Side-chain changes in a nanobody against oxidized purine nucleoside triphosphate hydrolase

The target is oxidized purine nucleoside triphosphate hydrolase: MTTRKVLTLTLVRNIADEVLMGLKKRGFGEGKWNGFGGKVEPGETIPQAAARELTEECGLRAHYLTKVGLLDFEFLNDPVIHEVHVFETREYSGTVVETEEMSPKWYKIEDIPFNEMWLDDPIWFPWYLKGGPQFYGYFLYKGFDTILKQELKSTDLPPTTTIFESVKSQQA

The starting nanobody, numbered sequentially along its chain, is: QLQLVESGGGLVQAGGSMRLSCAASRNIDVESDGWHRQAPGKQRELVAKILEKKIDYADSVKGRFTISRDNTKNTVYLQMNSLKVEDTAVYYCAAIRRFDPEYYWGQGTQVTVSS

Here is the predicted structure of the unmutated complex.
């Protein structure tokens, strides 16, 4: 039976149409640039997890998140599929800060350092940049450095937006 | 699930050498491999680590232990030379993968260094 683990990835854009990337400072992926994200925790919705990870990793608080795509990663001989929900935001508060995990930097789209990113990033990023319906990407990896199979497409699903309230919410 | 199996442990005289092996149950590449050890009454500690091509050693084993990886066999080795009685411990191999930040651990292999 295939098991799916759900993760988030948030791409932050500014008025100059740059993208905020984070250089991973330690742990898995150390030395690679990435968007901001992580696992969904118990009791969170997927957009809530994406917003939490963004704040933890670079200090920004998203006012909204727009779901723009989905990535499925499979690894050879591993029944777990990693389901990554891809979000975008252009409106947020707070100041970008370096954290213990990430060193953030704004990149012009043409300057994105794909050679210092996961091998799949330059493959699906153009589909994200195209806009329109949500994109879907599938990757079958051998290890971390070999893609055995890939599938990219535009879906029929429109982007969906989750707005975060600025007023207090009920807490347990 | 990924399982790691250590081998090569046992009894050795101080000053001797021993080589530990760690094989994955499946041919899955990992981002980081390592060896940890736990001596009686002590906490588990890092001994040696490979992160992609970067290798780090605990100060207590530098110059005596060598970690290496054979990607074709999906096997990680720990060569231990000039062994000391204080190297006596259960040795565990460990691995992490891109989306799984928690370590995958082996069952451990006992290394006993006698004076």

All structures and outcomes here come from computation, not from an assay.

The first design changes L to G at position 51 in CDR2 and R to L at position 98 in CDR3, which loosens predicted binding. In the start, our working design, L51 rests on target E30. R98 lies against target F75 and W118, forms a salt bridge with D120 and hydrogen-bonds to Y141. Leucine can make neither polar bond, a plausible cost, but the variant has no reliable pose to inspect.

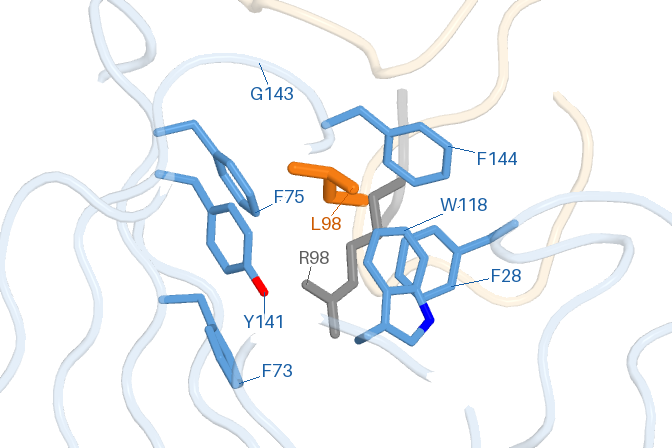
R to L at position 98, with the old side chain gray, the new one orange and target residues, including F75, W118 and Y141, blue. Each close-up shows one of several predicted models, with close polar atoms joined by dashes; the text goes by what most predictions agree on, which may be fewer bonds.

R to N at position 97 with R to K at position 98 is predicted to be weaker than the working design. Asparagine lacks the charge that pairs binder R97 with target D78. Lysine stays positive but lacks arginine's flat, multiply hydrogen-bonding tip. Either loss could matter.

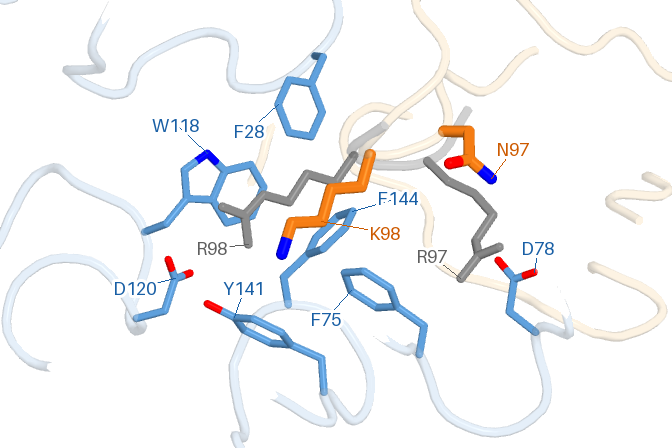
R to N at position 97 and R to K at position 98, with target D78, W118 and D120.

With I to K at position 28 in CDR1 and R to Y at position 98, interaction is expected to be disfavoured. Binder I28 only grazes target N77 and D78, so suspicion falls on position 98, where an aromatic ring cannot replace a salt bridge.

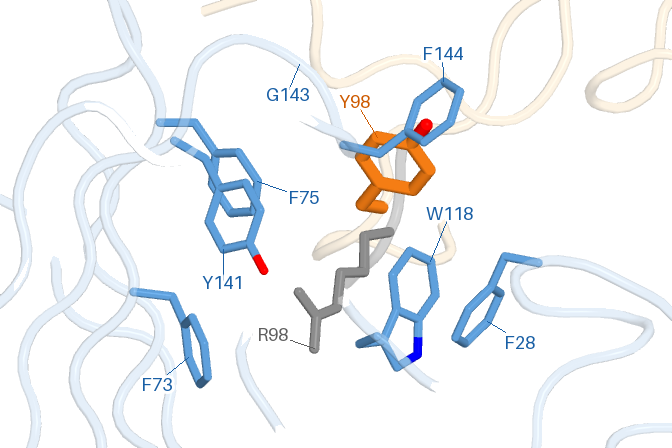
R to Y at position 98, laid onto the earlier pose beside target F75, W118 and Y141.

Predicted affinity for R to I at position 98 with D to W at position 100 goes down. Both mutations remove a charge that has a partner, target D120 and K5 respectively, and hydrophobic bulk apparently does not compensate.

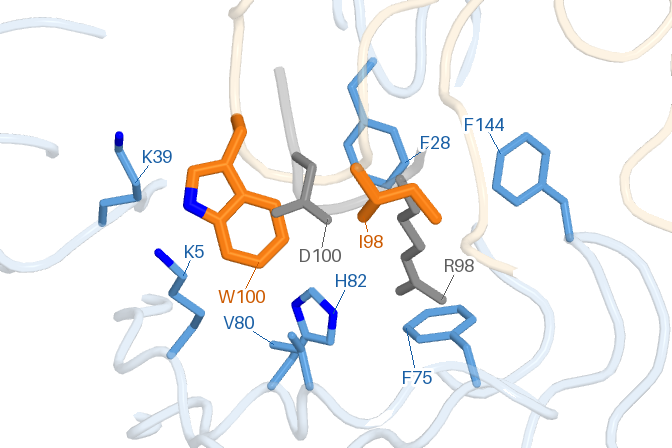
R to I at position 98 and D to W at position 100, with target K5, F28 and F75.

If you change L to V at position 51 and R to Q at position 98, modelled binding drops. Valine has less reach toward target E30, and glutamine offers target D120 no charge. No design lacking R98 is placed reliably, which suggests that the arginine matters, although each carries a second mutation.

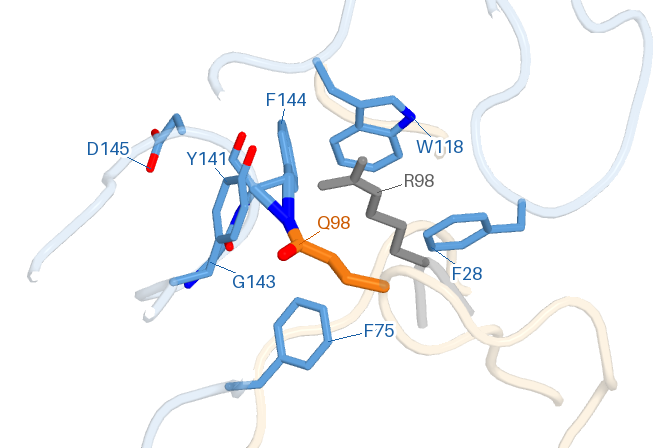
R to Q at position 98, with target F75, W118 and Y141.

The design with D to N at position 29 and F to W at position 99 shows reduced predicted binding. Binder D29 touches target G143, while F99 sits in a largely hydrophobic pocket formed by target strand residues L7, F73, F75, H82 and V84. Tryptophan may be too large for it, though no dependable pose confirms this.

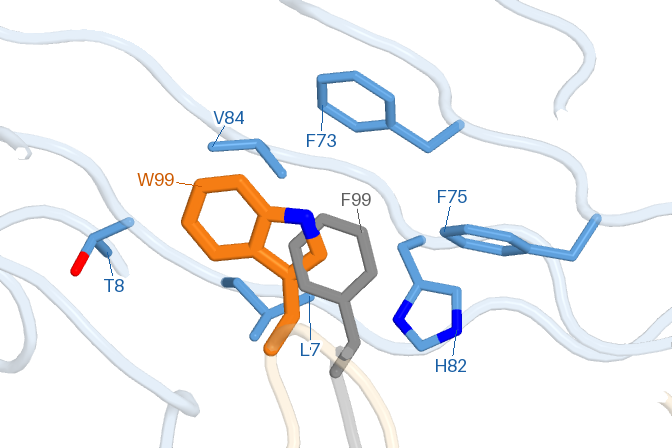
F to W at position 99, among target L7, F73, F75, H82 and V84.

Engineered into the working design, still the start, E to Y at position 31 and P to S at position 101 tighten predicted binding greatly. Binder E31 lies against target F28 and W118 and hydrogen-bonds to the G29 backbone, whereas Y31 only brushes target F28 and F144. Position 101 makes little contact either way.

The pose shifts, however: binder V30 now meets target F75 and G143, binder S32 meets target F28, and binder D29 eases off G143. The gain may come from this reseating, and neither mutation can be credited alone. Both are carried forward.

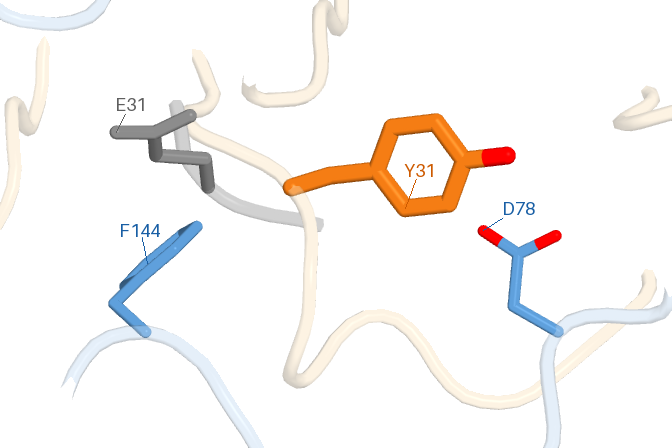
E to Y at position 31, with the old binder laid onto the new pose beside target D78 and F144.

L to F at position 51 with Y to H at position 103 is computed to be about equivalent to the working design. L51 contacts target F28 and E30, while F51 spreads over F28, G29, K32 and W118. Binder position 103 loses a faint touch on target G27. The broader contact brings no evident gain, and neither mutation is kept.

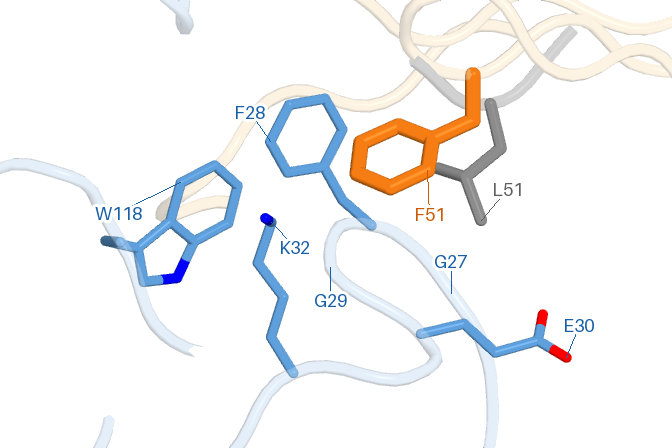
L to F at position 51, with target F28, G29, K32 and W118.

With R to Y at position 26 and F to S at position 99, interaction is expected to be strongly disfavoured. Binder R26 rests on target P79, but the likelier cause is that a small, polar serine cannot fill the pocket that holds F99. The variant's pose is uncertain.

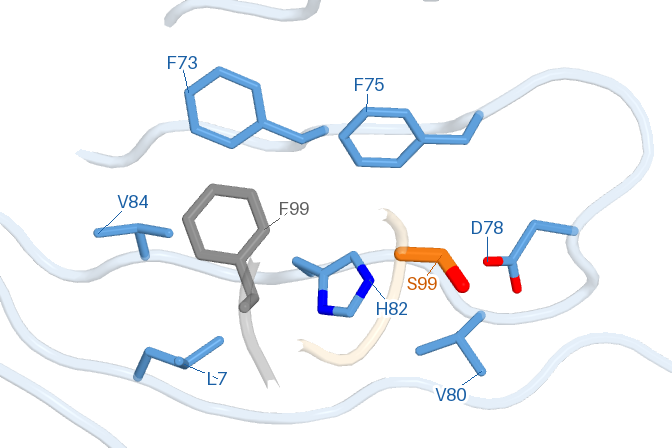
F to S at position 99, laid onto the earlier pose among target L7, F73, F75 and V84.

Predicted affinity for V to T at position 30 with K to R at position 49 stays about the same. Threonine, shaped like valine, retains target F75 and G143 but loses D78, which gains a salt bridge to binder R26. R49 preserves the lysine's salt bridge to target E30. Neither conservative swap is kept.

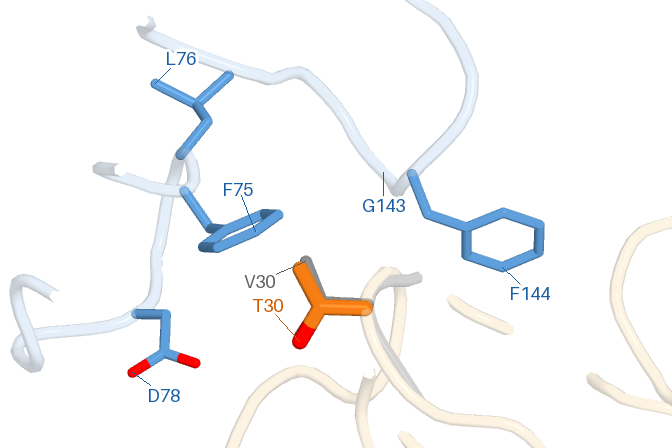
V to T at position 30, with target F75, D78 and G143.

If you change K to H at position 49 and R to K at position 97, modelled binding falls. Histidine, shorter and mostly neutral, loses target E30. K97 hydrogen-bonds to target H82 instead of pairing with D78, and binder D100 parts from target K5. The lost salt bridges probably add up.

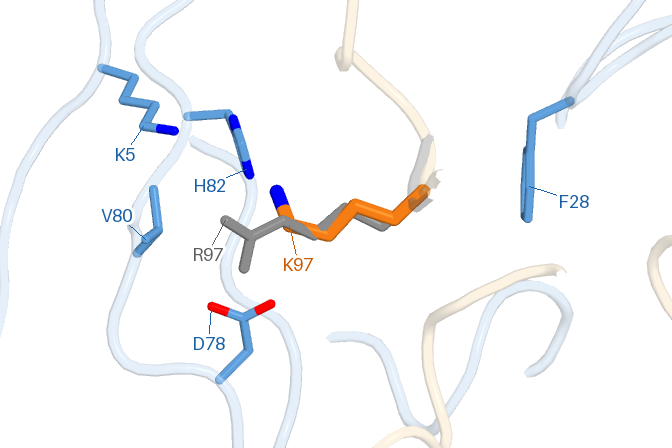
R to K at position 97, with target K5, D78 and H82.

The design with D to G at position 29 and F to M at position 99 shows sharply reduced predicted binding. Binder D29 now only skims target G143 and F144, though glycine could loosen its loop. Methionine is hydrophobic, so the pocket may need phenylalanine's flat ring as well, but there is no trustworthy pose to check.

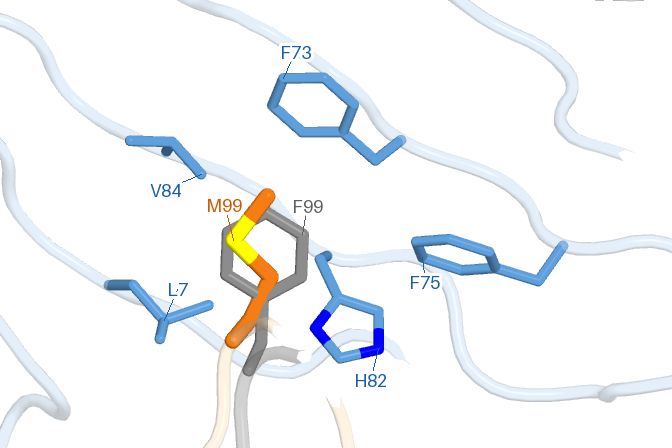
F to M at position 99, among target L7, F73, F75, H82 and V84.

Introduced into the working design, N to L at position 27 and L to N at position 51 loosen predicted binding. L27 leaves target N77, and N51 trades packing against target F28 and E30 for a hydrogen bond to the E30 backbone. The pose shifts, bringing binder D29 and Y31 onto target aromatic rings while V30 and S32 lose their packing, apparently a poor exchange.

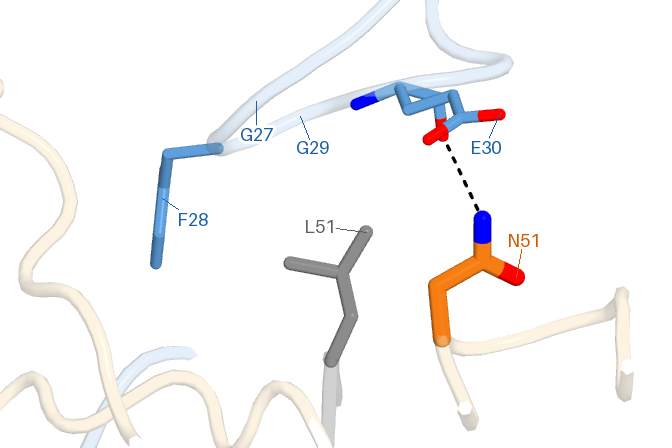
L to N at position 51, with target F28 and E30.

N to Q at position 27, alone, is predicted to be weaker than the working design. The amide is the same but sits one carbon further out, and it hardly meets target N77. Binder V30 also loses target F75 and G143, and binder D100 loses target K5. Asparagine's length may help seat CDR1.

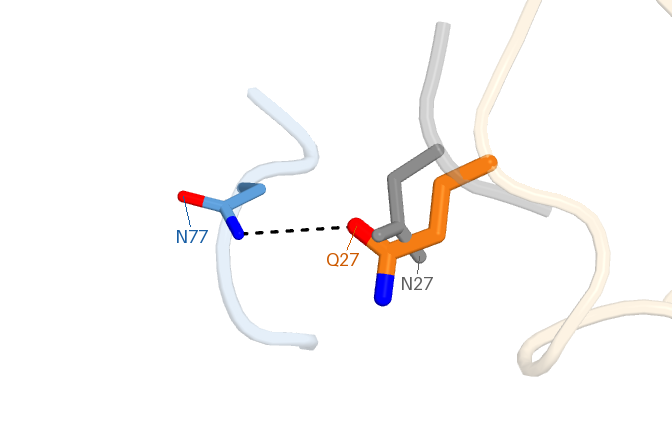
N to Q at position 27, with target N77.

With V to I at position 30 and D to M at position 33, interaction is expected to be favoured. I30 touches the same target residues as valine, F75, D78 and G143, and may fill the space better. Position 33 has no consistent contact before or after, though an indirect effect is possible. Binder L51 gains target F144, while binder E52 and D100 lose salt bridges to target K32 and K5. Both mutations join the working design.

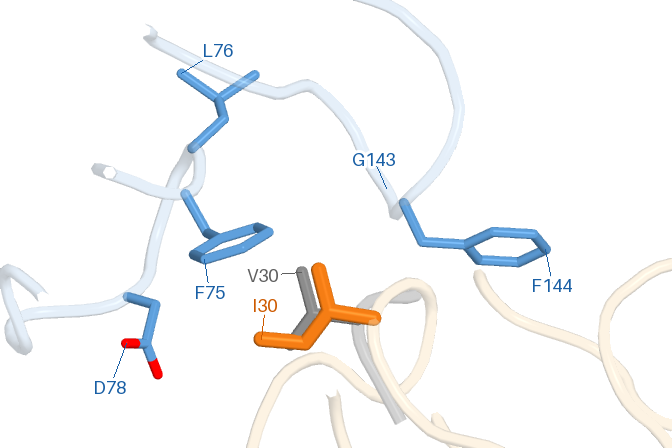
V to I at position 30, with target F75, D78 and G143.

Predicted affinity for E to G at position 52 goes up. In the working design, E52 lies against target F144 but also close to the negatively charged D145. Glycine gives up most of that packing, so relief of charge repulsion is a likely explanation. The mutation is kept.

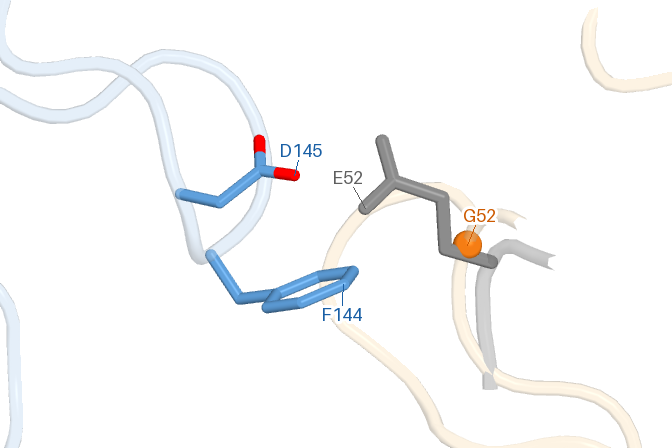
E to G at position 52, with target F144 and D145.

If you change R to K at position 97 and F to V at position 99, modelled binding falls steeply. No reliable pose emerges, but valine is probably too short for the pocket around target F73 and F75, and lysine may again fail to pair with target D78.

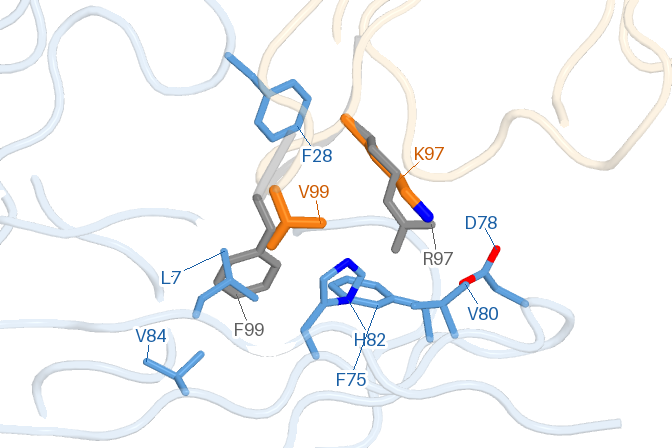
R to K at position 97 and F to V at position 99, laid onto the earlier pose with target L7, F75, D78 and H82.

The best design carries Y31, S101, I30, M33 and G52, and is predicted to bind far better than the start: QLQLVESGGGLVQAGGSMRLSCAASRNIDIYSMGWHRQAPGKQRELVAKILGKKIDYADSVKGRFTISRDNTKNTVYLQMNSLKVEDTAVYYCAAIRRFDSEYYWGQGTQVTVSS

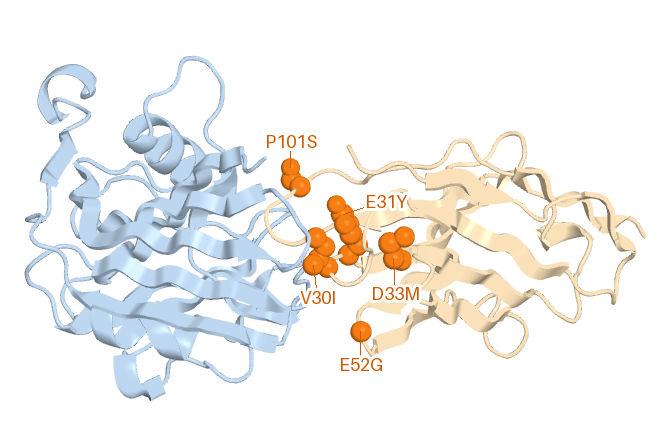
The final complex, with the target pale blue, the binder pale orange and side chains that differ from the start as orange spheres.

Against this target, the predictions favour a CDR3 with phenylalanine at 99 in the hydrophobic pocket, arginine at 98 reaching target D120 and Y141, and arginine at 97 paired with target D78. Every design that replaces one of these fares worse, although always with two mutations at once.

Around that core, they favour a branched hydrophobic residue at binder position 30 against target F75, asparagine at 27, and a positive side chain at 49 for target E30. Binder S32, L51 and I96 cover target F28, and position 51 appears to accept leucine or phenylalanine. The predictions argue against resizing binder F99, putting a small or polar residue at 51, or leaving a negative charge at 52 beside target D145.